# A nanobody against a bacterial thioredoxin family protein

A lone tryptophan sits in the last helix of the target, among leucines, valines and charged residues. The target is a thioredoxin family protein from Pseudomonadota, possibly just one domain of it, and the binder is a nanobody (VHH). All structures and outcomes here come from computation, with no affinity measured in the laboratory.

Target sequence: MEIKVLGTGCAKCKATADLIAQVAAEAGKPVEIVKIEEMRQIVGYGVMTTPAVVVGEKVVHKGAVPSRDQVLVWLQEEA

Starting nanobody: QVQLQESGGGLVQPGGSLRLSCAASGSISKILLEGWYRQTPGNQRELVATIYFNGNTEYADSLKGRFTISRENAENTVYLQMNSLKPEDTAIYYCKYLIKIRRGHGRDYWGQGTQVTVSS

Modelled complex:
């Protein structure tokens, strides 16, 4: 399962990637986290606020660090 | 609307066993996890055990080997088997369900709590 974290390397972007990795490990769900940091690519997803999270081809979250519950929902939905 | 019904608590002697259960009813779409937490006066709730949507389980380190979480799929019921109980296990035990309410969103539901008392 691939999850993209969109953002220019800010603290919230790192915290988002770290949280996704932590929740996935706790749930025993293997994930590949891909950081998208180039602004051209970020805008290409139609996102103007970061951090943003993409699962499959869909932006599922933007503008803040997600909650653990939100991450778990995303892991379940793309499994 | 989701309703949780906890049962199985009570008074037990040290070394004894109890089995807690928590049944969910109402409009239940997809259960993402079930969990058990406990709380003593003056302290925050602490995680005891979790069972995830894929069946994976997680336990608080100090309780591993004595407590077992399990799920009955047909009845939307989660259990906590507590063995070798000690006085320090005395607490109010709460069940929690995380249930999907729409795409990308889940909601926590908490039971009312059931008292477990371990004393001679």
């Amino acid at each position: 399962m691939e999850i993209k974290v969109l953002g220019t390397g800010c603290a919230k972007c790192k915290a988002t990637a770290d949280l996704i990795a932590q929740v996935a490990a706790e749930a025993g769900k293997p994930v590949e986290i891909v950081k998208i940091e180039e602004m051209r690519q970020i805008v290409g997803y139609g996102v103007m606020t970061t951090p943003a999270v993409v699962v499959g081809e869909k932006v599922v979250h933007k503008g803040a660090v997600p909650s653990r519950d939100q991450v778990l929902v995303w892991l379940q939905e793309e499994a | 609307q989701v309703q949780l019904q906890e049962s199985g608590g009570g008074l037990v002697q040290p070394g004894g066993s109890l089995r807690l259960s928590c049944a969910a009813s109402g409009s239940i779409s997809k259960i993402l996890l079930e969990g058990w937490y406990r709380q003593t006066p003056g302290n925050q709730r602490e995680l005891v055990a979790t069972i995830y949507f894929n069946g994976n389980t997680e336990y608080a380190d100090s309780l591993k080997g004595r407590f077992t979480i399990s799920r009955e799929n047909a009845e939307n019921t989660v259990y906590l088997q507590m063995n070798s109980l000690k006085p320090e296990d005395t607490a109010i035990y709460y069940c929690k369900y995380l249930i999907k309410i729409r795409r990308g969103h889940g909601r926590d539901y908490w039971g009312q709590g059931t008292q477990v008392t371990v004393s001679s």

Residues are numbered sequentially along each chain, without an antibody numbering scheme. Each mutant is made from the baseline, meaning the best design so far, and compared with it. The first baseline is the starting nanobody, which the model cannot place on the target with confidence.

## CDR2 and the neighbouring loops

What does F53V do in the binder's CDR2?

It is predicted to impair binding. A large aromatic ring gives way to a small branched side chain, which offers less nonpolar surface. Neither version has a reliable placement on the target, however, so the loss cannot be traced to a contact.

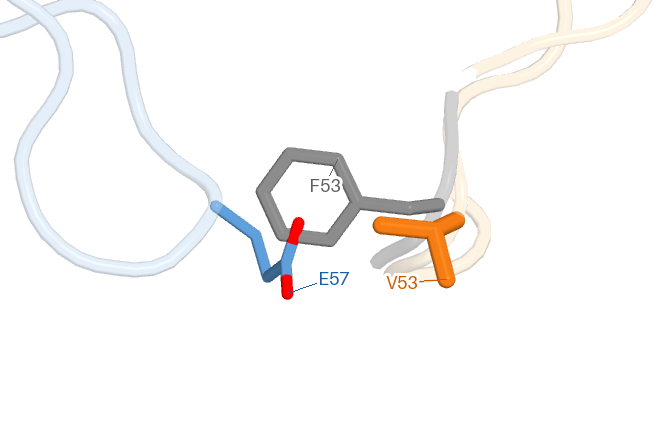
F53V near the target's E57, with the old binder laid onto the new pose; in the close-ups the old side chain is gray, the new one orange and target residues blue. Only one of the repeated predictions is pictured each time, with dashes for its possible hydrogen bonds; only those that persist from model to model count as bonds in the text.

How does E58D, also in CDR2, compare?

The score is about the same. Aspartate keeps the negative charge of glutamate on a side chain one carbon shorter. The binding geometry remains uncertain, and the baseline keeps E58.

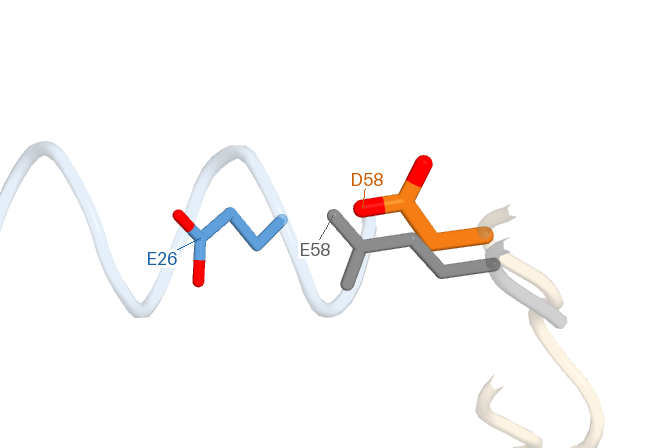
E58D, shown with the target's E26.

What comes of F53I+K100S?

This mutant is inferior by the score. It removes a ring from CDR2 and a positive charge from CDR3, and the model still finds no convincing arrangement. Both replacements tried at position 53 lack the ring and both mutants lose ground, but here K100S could share the blame.

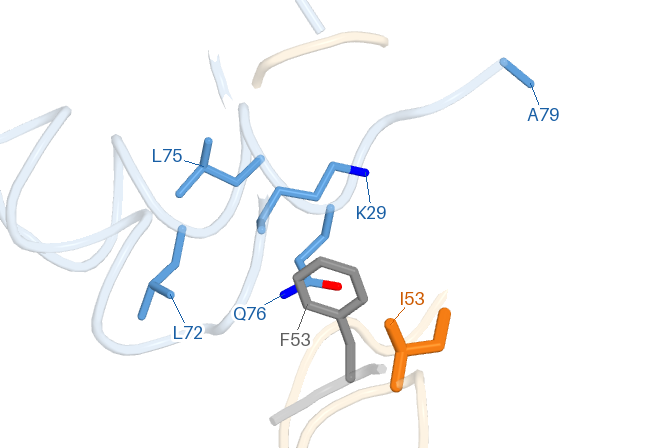
F53I, shown with the target's K29, L72, L75, Q76 and A79.

How does L32F fare in CDR1?

A weaker binder is expected. Phenylalanine is hydrophobic like leucine, but larger and flatter. Its shape may suit this position less well, though there is no trustworthy complex in which to check.

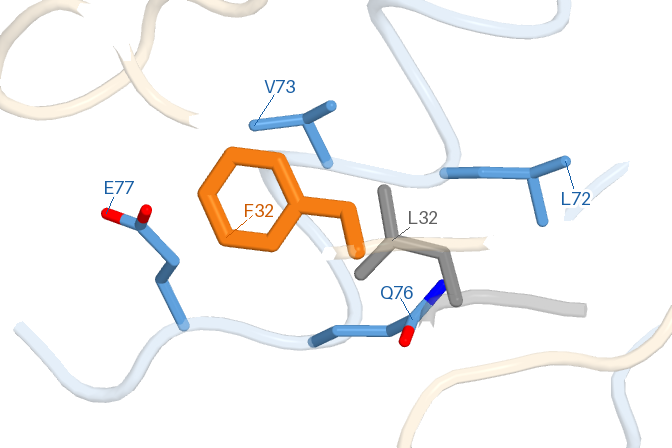
L32F, shown with the target's L72, V73, Q76 and E77.

What about K100Y in CDR3?

By the model, the mutant is less likely to bind. As with serine at this position, the positive charge disappears, so that charge may be useful. This is a tentative inference, since the nanobody's position is unresolved before and after.

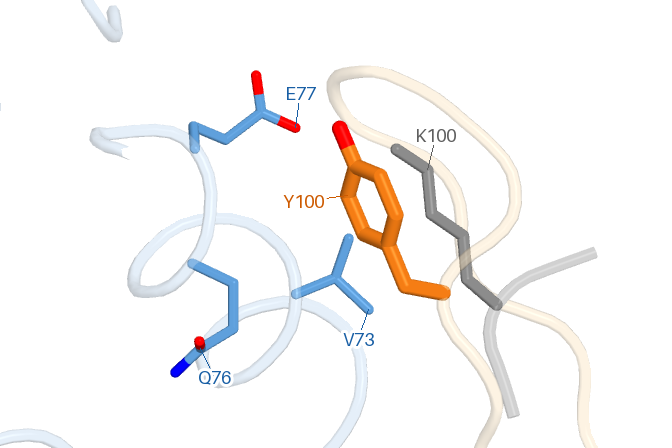
K100Y, shown with the target's V73, Q76 and E77.

What is the effect of Y52F in CDR2?

The change is predicted to impair binding. It keeps the ring and removes only the hydroxyl, a potential hydrogen-bonding group. No dependable contacts are available to explain the result.

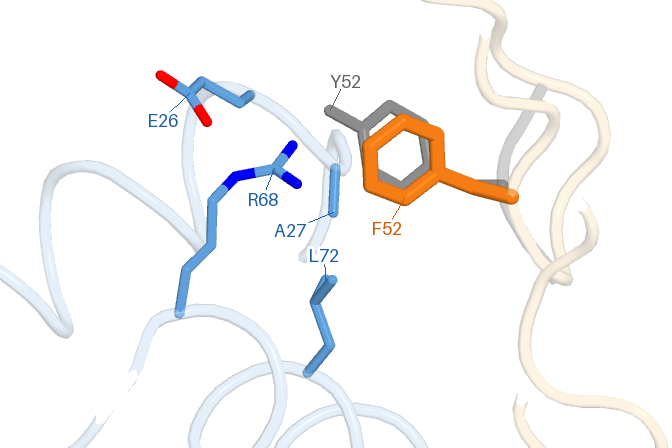
Y52F, shown with the target's E26, A27, R68 and L72.

Where does N56R leave the design?

It comes out inferior by the score. A short, neutral amide in CDR2 becomes a long, positively charged side chain, and the complex stays poorly defined. The starting sequence remains the baseline.

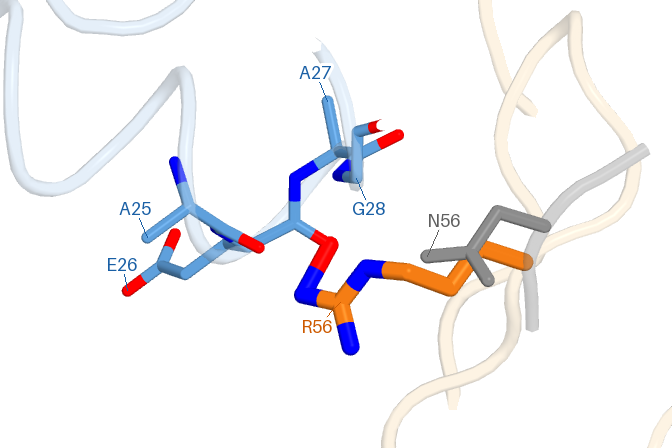
N56R, shown with the target's A25, E26, A27 and G28.

## Around the target's last helix

What happens with L32I+G104L, in CDR1 and CDR3?

The pair is predicted to improve binding, and the model now settles on a definite placement. The binder's I32 rests against the target's L72, V73 and Q76, on the outer face of the last helix. The binder's L104 lies against the target's V60, W74 and E77, and there is also a backbone hydrogen bond between L104 and E77.

Leucine supplies a nonpolar side chain where glycine has none, which plausibly suits the patch formed by the valine and tryptophan. Isoleucine likewise finds hydrophobic partners on the helix. Neither change is tested alone, so the credit belongs to the pair, and both enter the baseline.

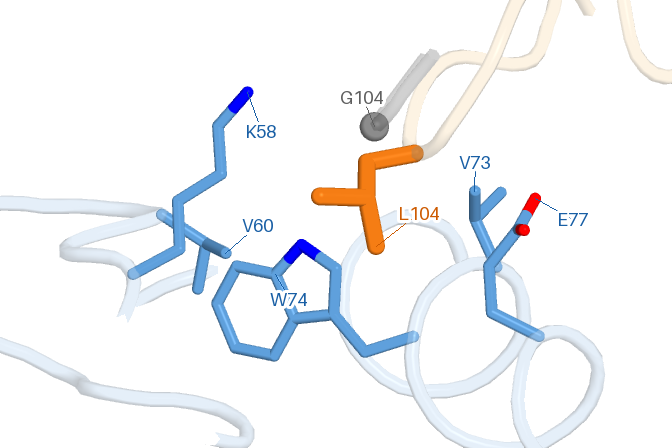
G104L, shown with the target's K58, V60, V73, W74 and E77.

What does Y52F do on this baseline?

Predicted binding is essentially unchanged. The binder's Y52 lies against the target's E26, A27 and L72, and F52 keeps those neighbours while adding R68. Nearby, the binder's E58 loses its contact with the target's E26 and forms a salt bridge with R68.

The ring seems able to do the packing without the hydroxyl here. Still, removing that group brings no predicted benefit on either baseline, and Y52 stays.

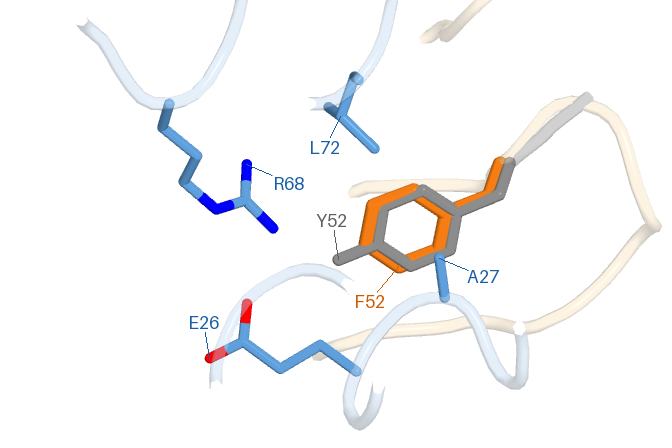
Y52F, shown with the target's E26, A27, R68 and L72.

How does the design respond to D108W in CDR3?

The mutant is expected to be a weaker binder. The binder's D108 sits close to the target's D69, an apparently unfavorable meeting of negative charges. Tryptophan removes that pairing, yet the model loses confidence in the complex. The bulky ring may fit badly, or the aspartate may help shape the loop; the contacts do not settle it.

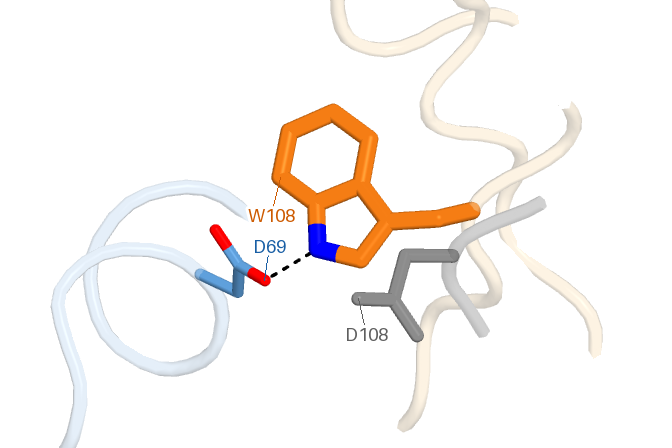
D108W, shown with the target's D69.

What follows from K30S+G106D, in CDR1 and CDR3?

By the model, this mutant is far less likely to bind. In the baseline, the binder's K30 only grazes the target's Q76, and G106 just brushes V73. After the changes, no reliable placement remains.

Such light contacts do little to explain so large a drop. Both changes make the binder more negative opposite a helix that carries D69 and E77, and replacing glycine may also constrain CDR3. Either change, or both, could be responsible.

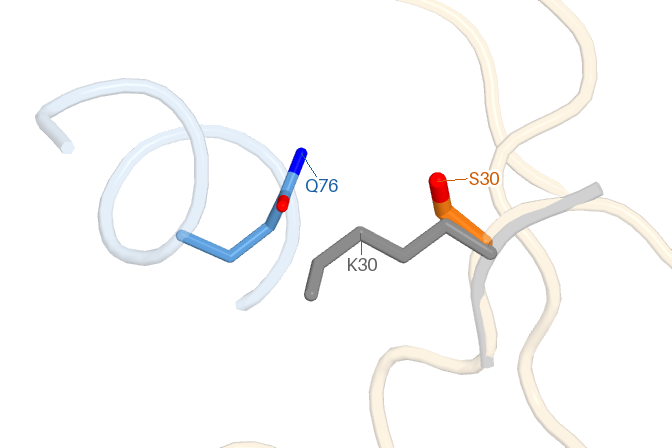
K30S beside the target's Q76, with the mutant laid onto the earlier design's pose.

And I32R, in CDR1?

It is far inferior by the score. The binder's I32 nestles against the target's L72, V73 and Q76, whereas with R32 the arrangement becomes uncertain. A long, charged side chain is probably a poor match for this largely nonpolar spot. Together with the earlier L32F result, this suggests a preference for a moderately sized aliphatic residue.

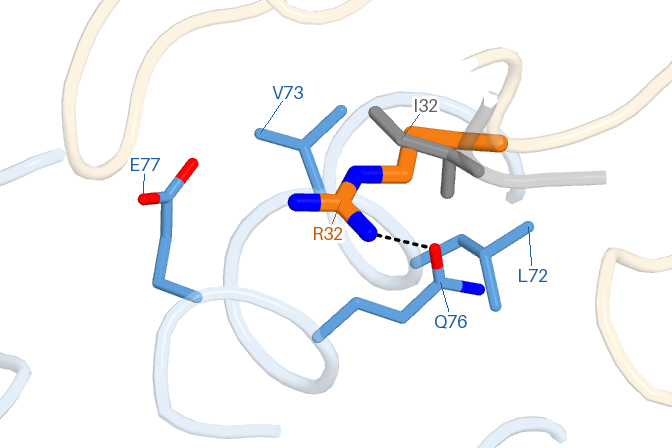
I32R, shown with the target's L72, V73, Q76 and E77.

What does L33A do at the next position in CDR1?

It is predicted to improve binding by a large margin. The binder's L33 presses against the target's L72, which A33 hardly reaches. Other binder residues, however, gain contacts: K30 forms a hydrogen bond to the target's Q76, F53 meets K29, and L98 comes against L72.

A reasonable inference is that the leucine takes up too much room, and trimming it lets the surrounding loops settle closer. A residue can touch the target and still hinder the overall fit. L33A joins the baseline.

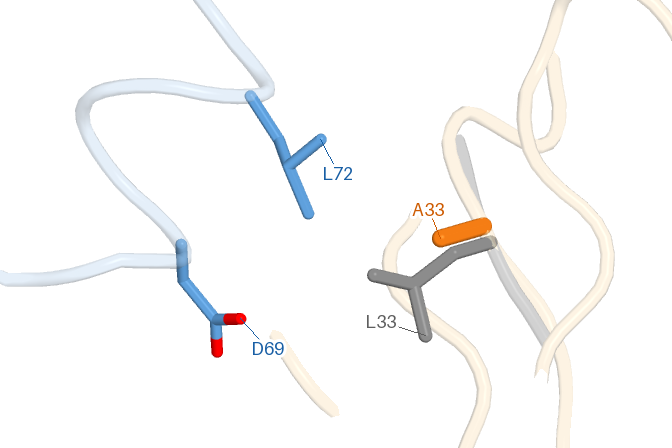
L33A, shown with the target's D69 and L72.

## The edges of the site

How does E58I fare in CDR2?

The mutant is about as likely to bind as the baseline, by the model. Both side chains touch the target's E26, but isoleucine does so without bringing a like charge. The binder's Y52 gains a hydrogen bond to E26, and N56 gains one to its backbone, while L98 loses contact with the target's L72.

These shifts may offset one another. With aspartate also making little difference earlier, position 58 appears tolerant. The baseline keeps E58.

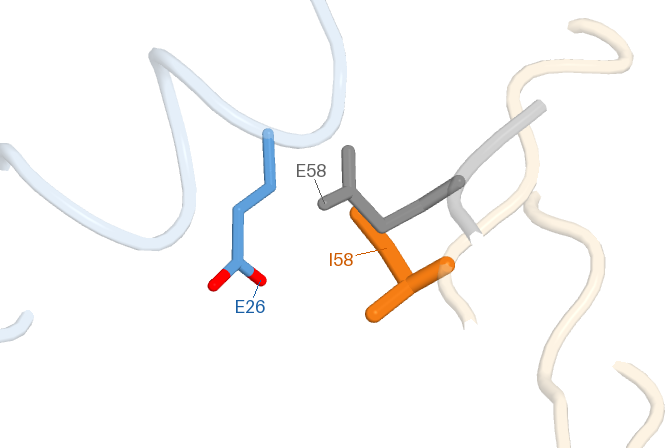
E58I, shown with the target's E26.

What is the result of R103L in CDR3?

A weaker binder is expected. The binder's R103 forms a salt bridge with the target's E77, whereas L103 only skims K58 and E77. The binder's L98 also loses contact with the target's V73. Leucine probably gains too little from these charged neighbours to make up for the lost ion pair, so R103 stays.

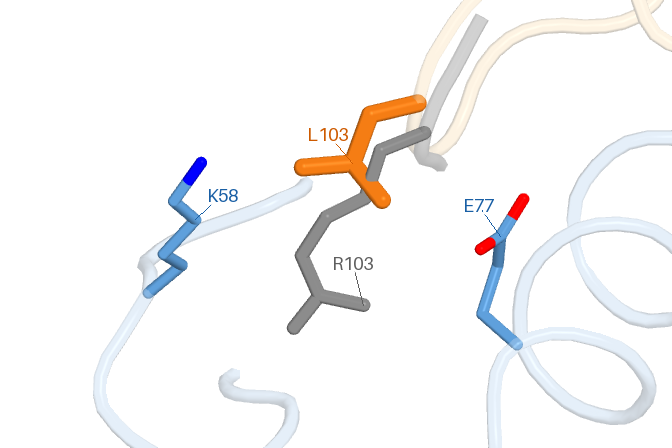
R103L, shown with the target's K58 and E77.

What does N54Q do in CDR2?

This mutant is superior by the score. The binder's N54 forms a hydrogen bond to the backbone of the target's A27, at the end of a helix. Q54, one carbon longer, bonds instead to the backbone of G28 in the adjoining loop.

The binder's Y52 also gains a hydrogen bond to the target's E26 and F53 comes against A27, while N56 loses its bond to the A27 backbone. The longer reach may let CDR2 sit more comfortably while keeping an amide tied to the target's main chain. N54Q is carried forward.

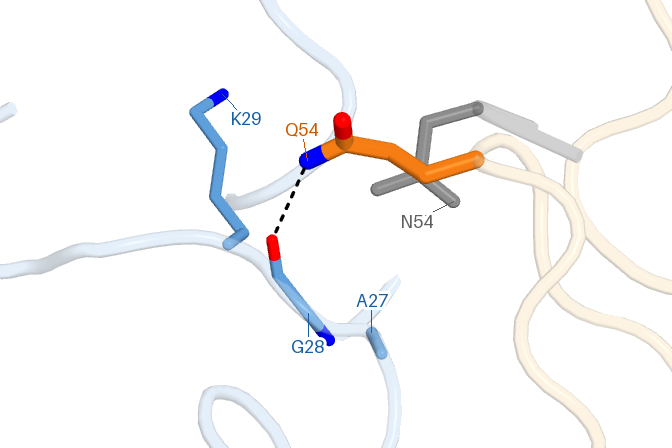
N54Q, shown with the target's A27, G28 and K29.

## The whole interface

The best design overall is L32I+L33A+N54Q+G104L. It is far superior to the starting nanobody by the score, and its modelled interface is confident.

Final nanobody: QVQLQESGGGLVQPGGSLRLSCAASGSISKIIAEGWYRQTPGNQRELVATIYFQGNTEYADSLKGRFTISRENAENTVYLQMNSLKPEDTAIYYCKYLIKIRRLHGRDYWGQGTQVTVSS

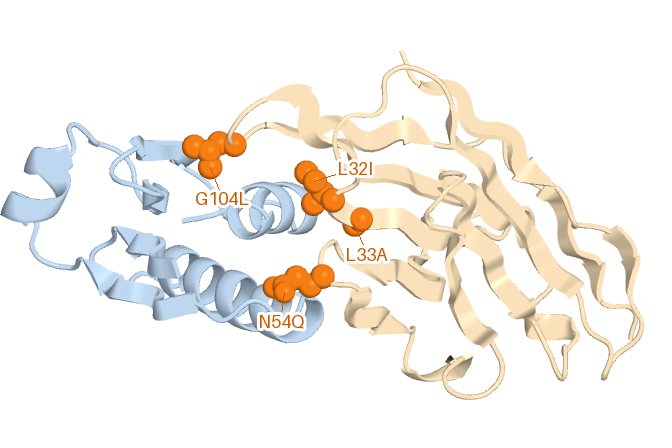
The whole final complex, with the target pale blue, the binder pale orange and side chains that differ from the start as orange spheres.

The predictions favor a binder that covers the nonpolar parts of the target's last helix with aliphatic side chains. In the final model, the binder's I32 and L98 share the target's L72 and V73, while L104 reaches V55, V60 and W74. Position 33 does better with a small residue, apparently leaving room for its neighbours.

In CDR2, the predictions favor aromatic rings at 52 and 53 and a glutamine at 54. Y52 lies against the target's E26, A27 and L72 and forms hydrogen bonds to E26 and R68. F53 meets A27, K29, L75 and Q76, and Q54 bonds to the G28 backbone.

Positive side chains suit the polar rim. The binder's K96 pairs with the target's D69 and K100 with E77, while K30 forms a hydrogen bond to Q76. Arginine is preferred to leucine at 103, although its salt bridge with E77 is not among the final contacts.

The predictions argue against arginine or phenylalanine at 32, valine at 53, arginine at 56, tyrosine at 100 and the combination K30S+G106D. Like charges are not automatically worth removing: E58 remains near the target's E26 and D108 near D69, yet isoleucine at 58 brings no predicted gain and tryptophan at 108 is predicted to impair binding.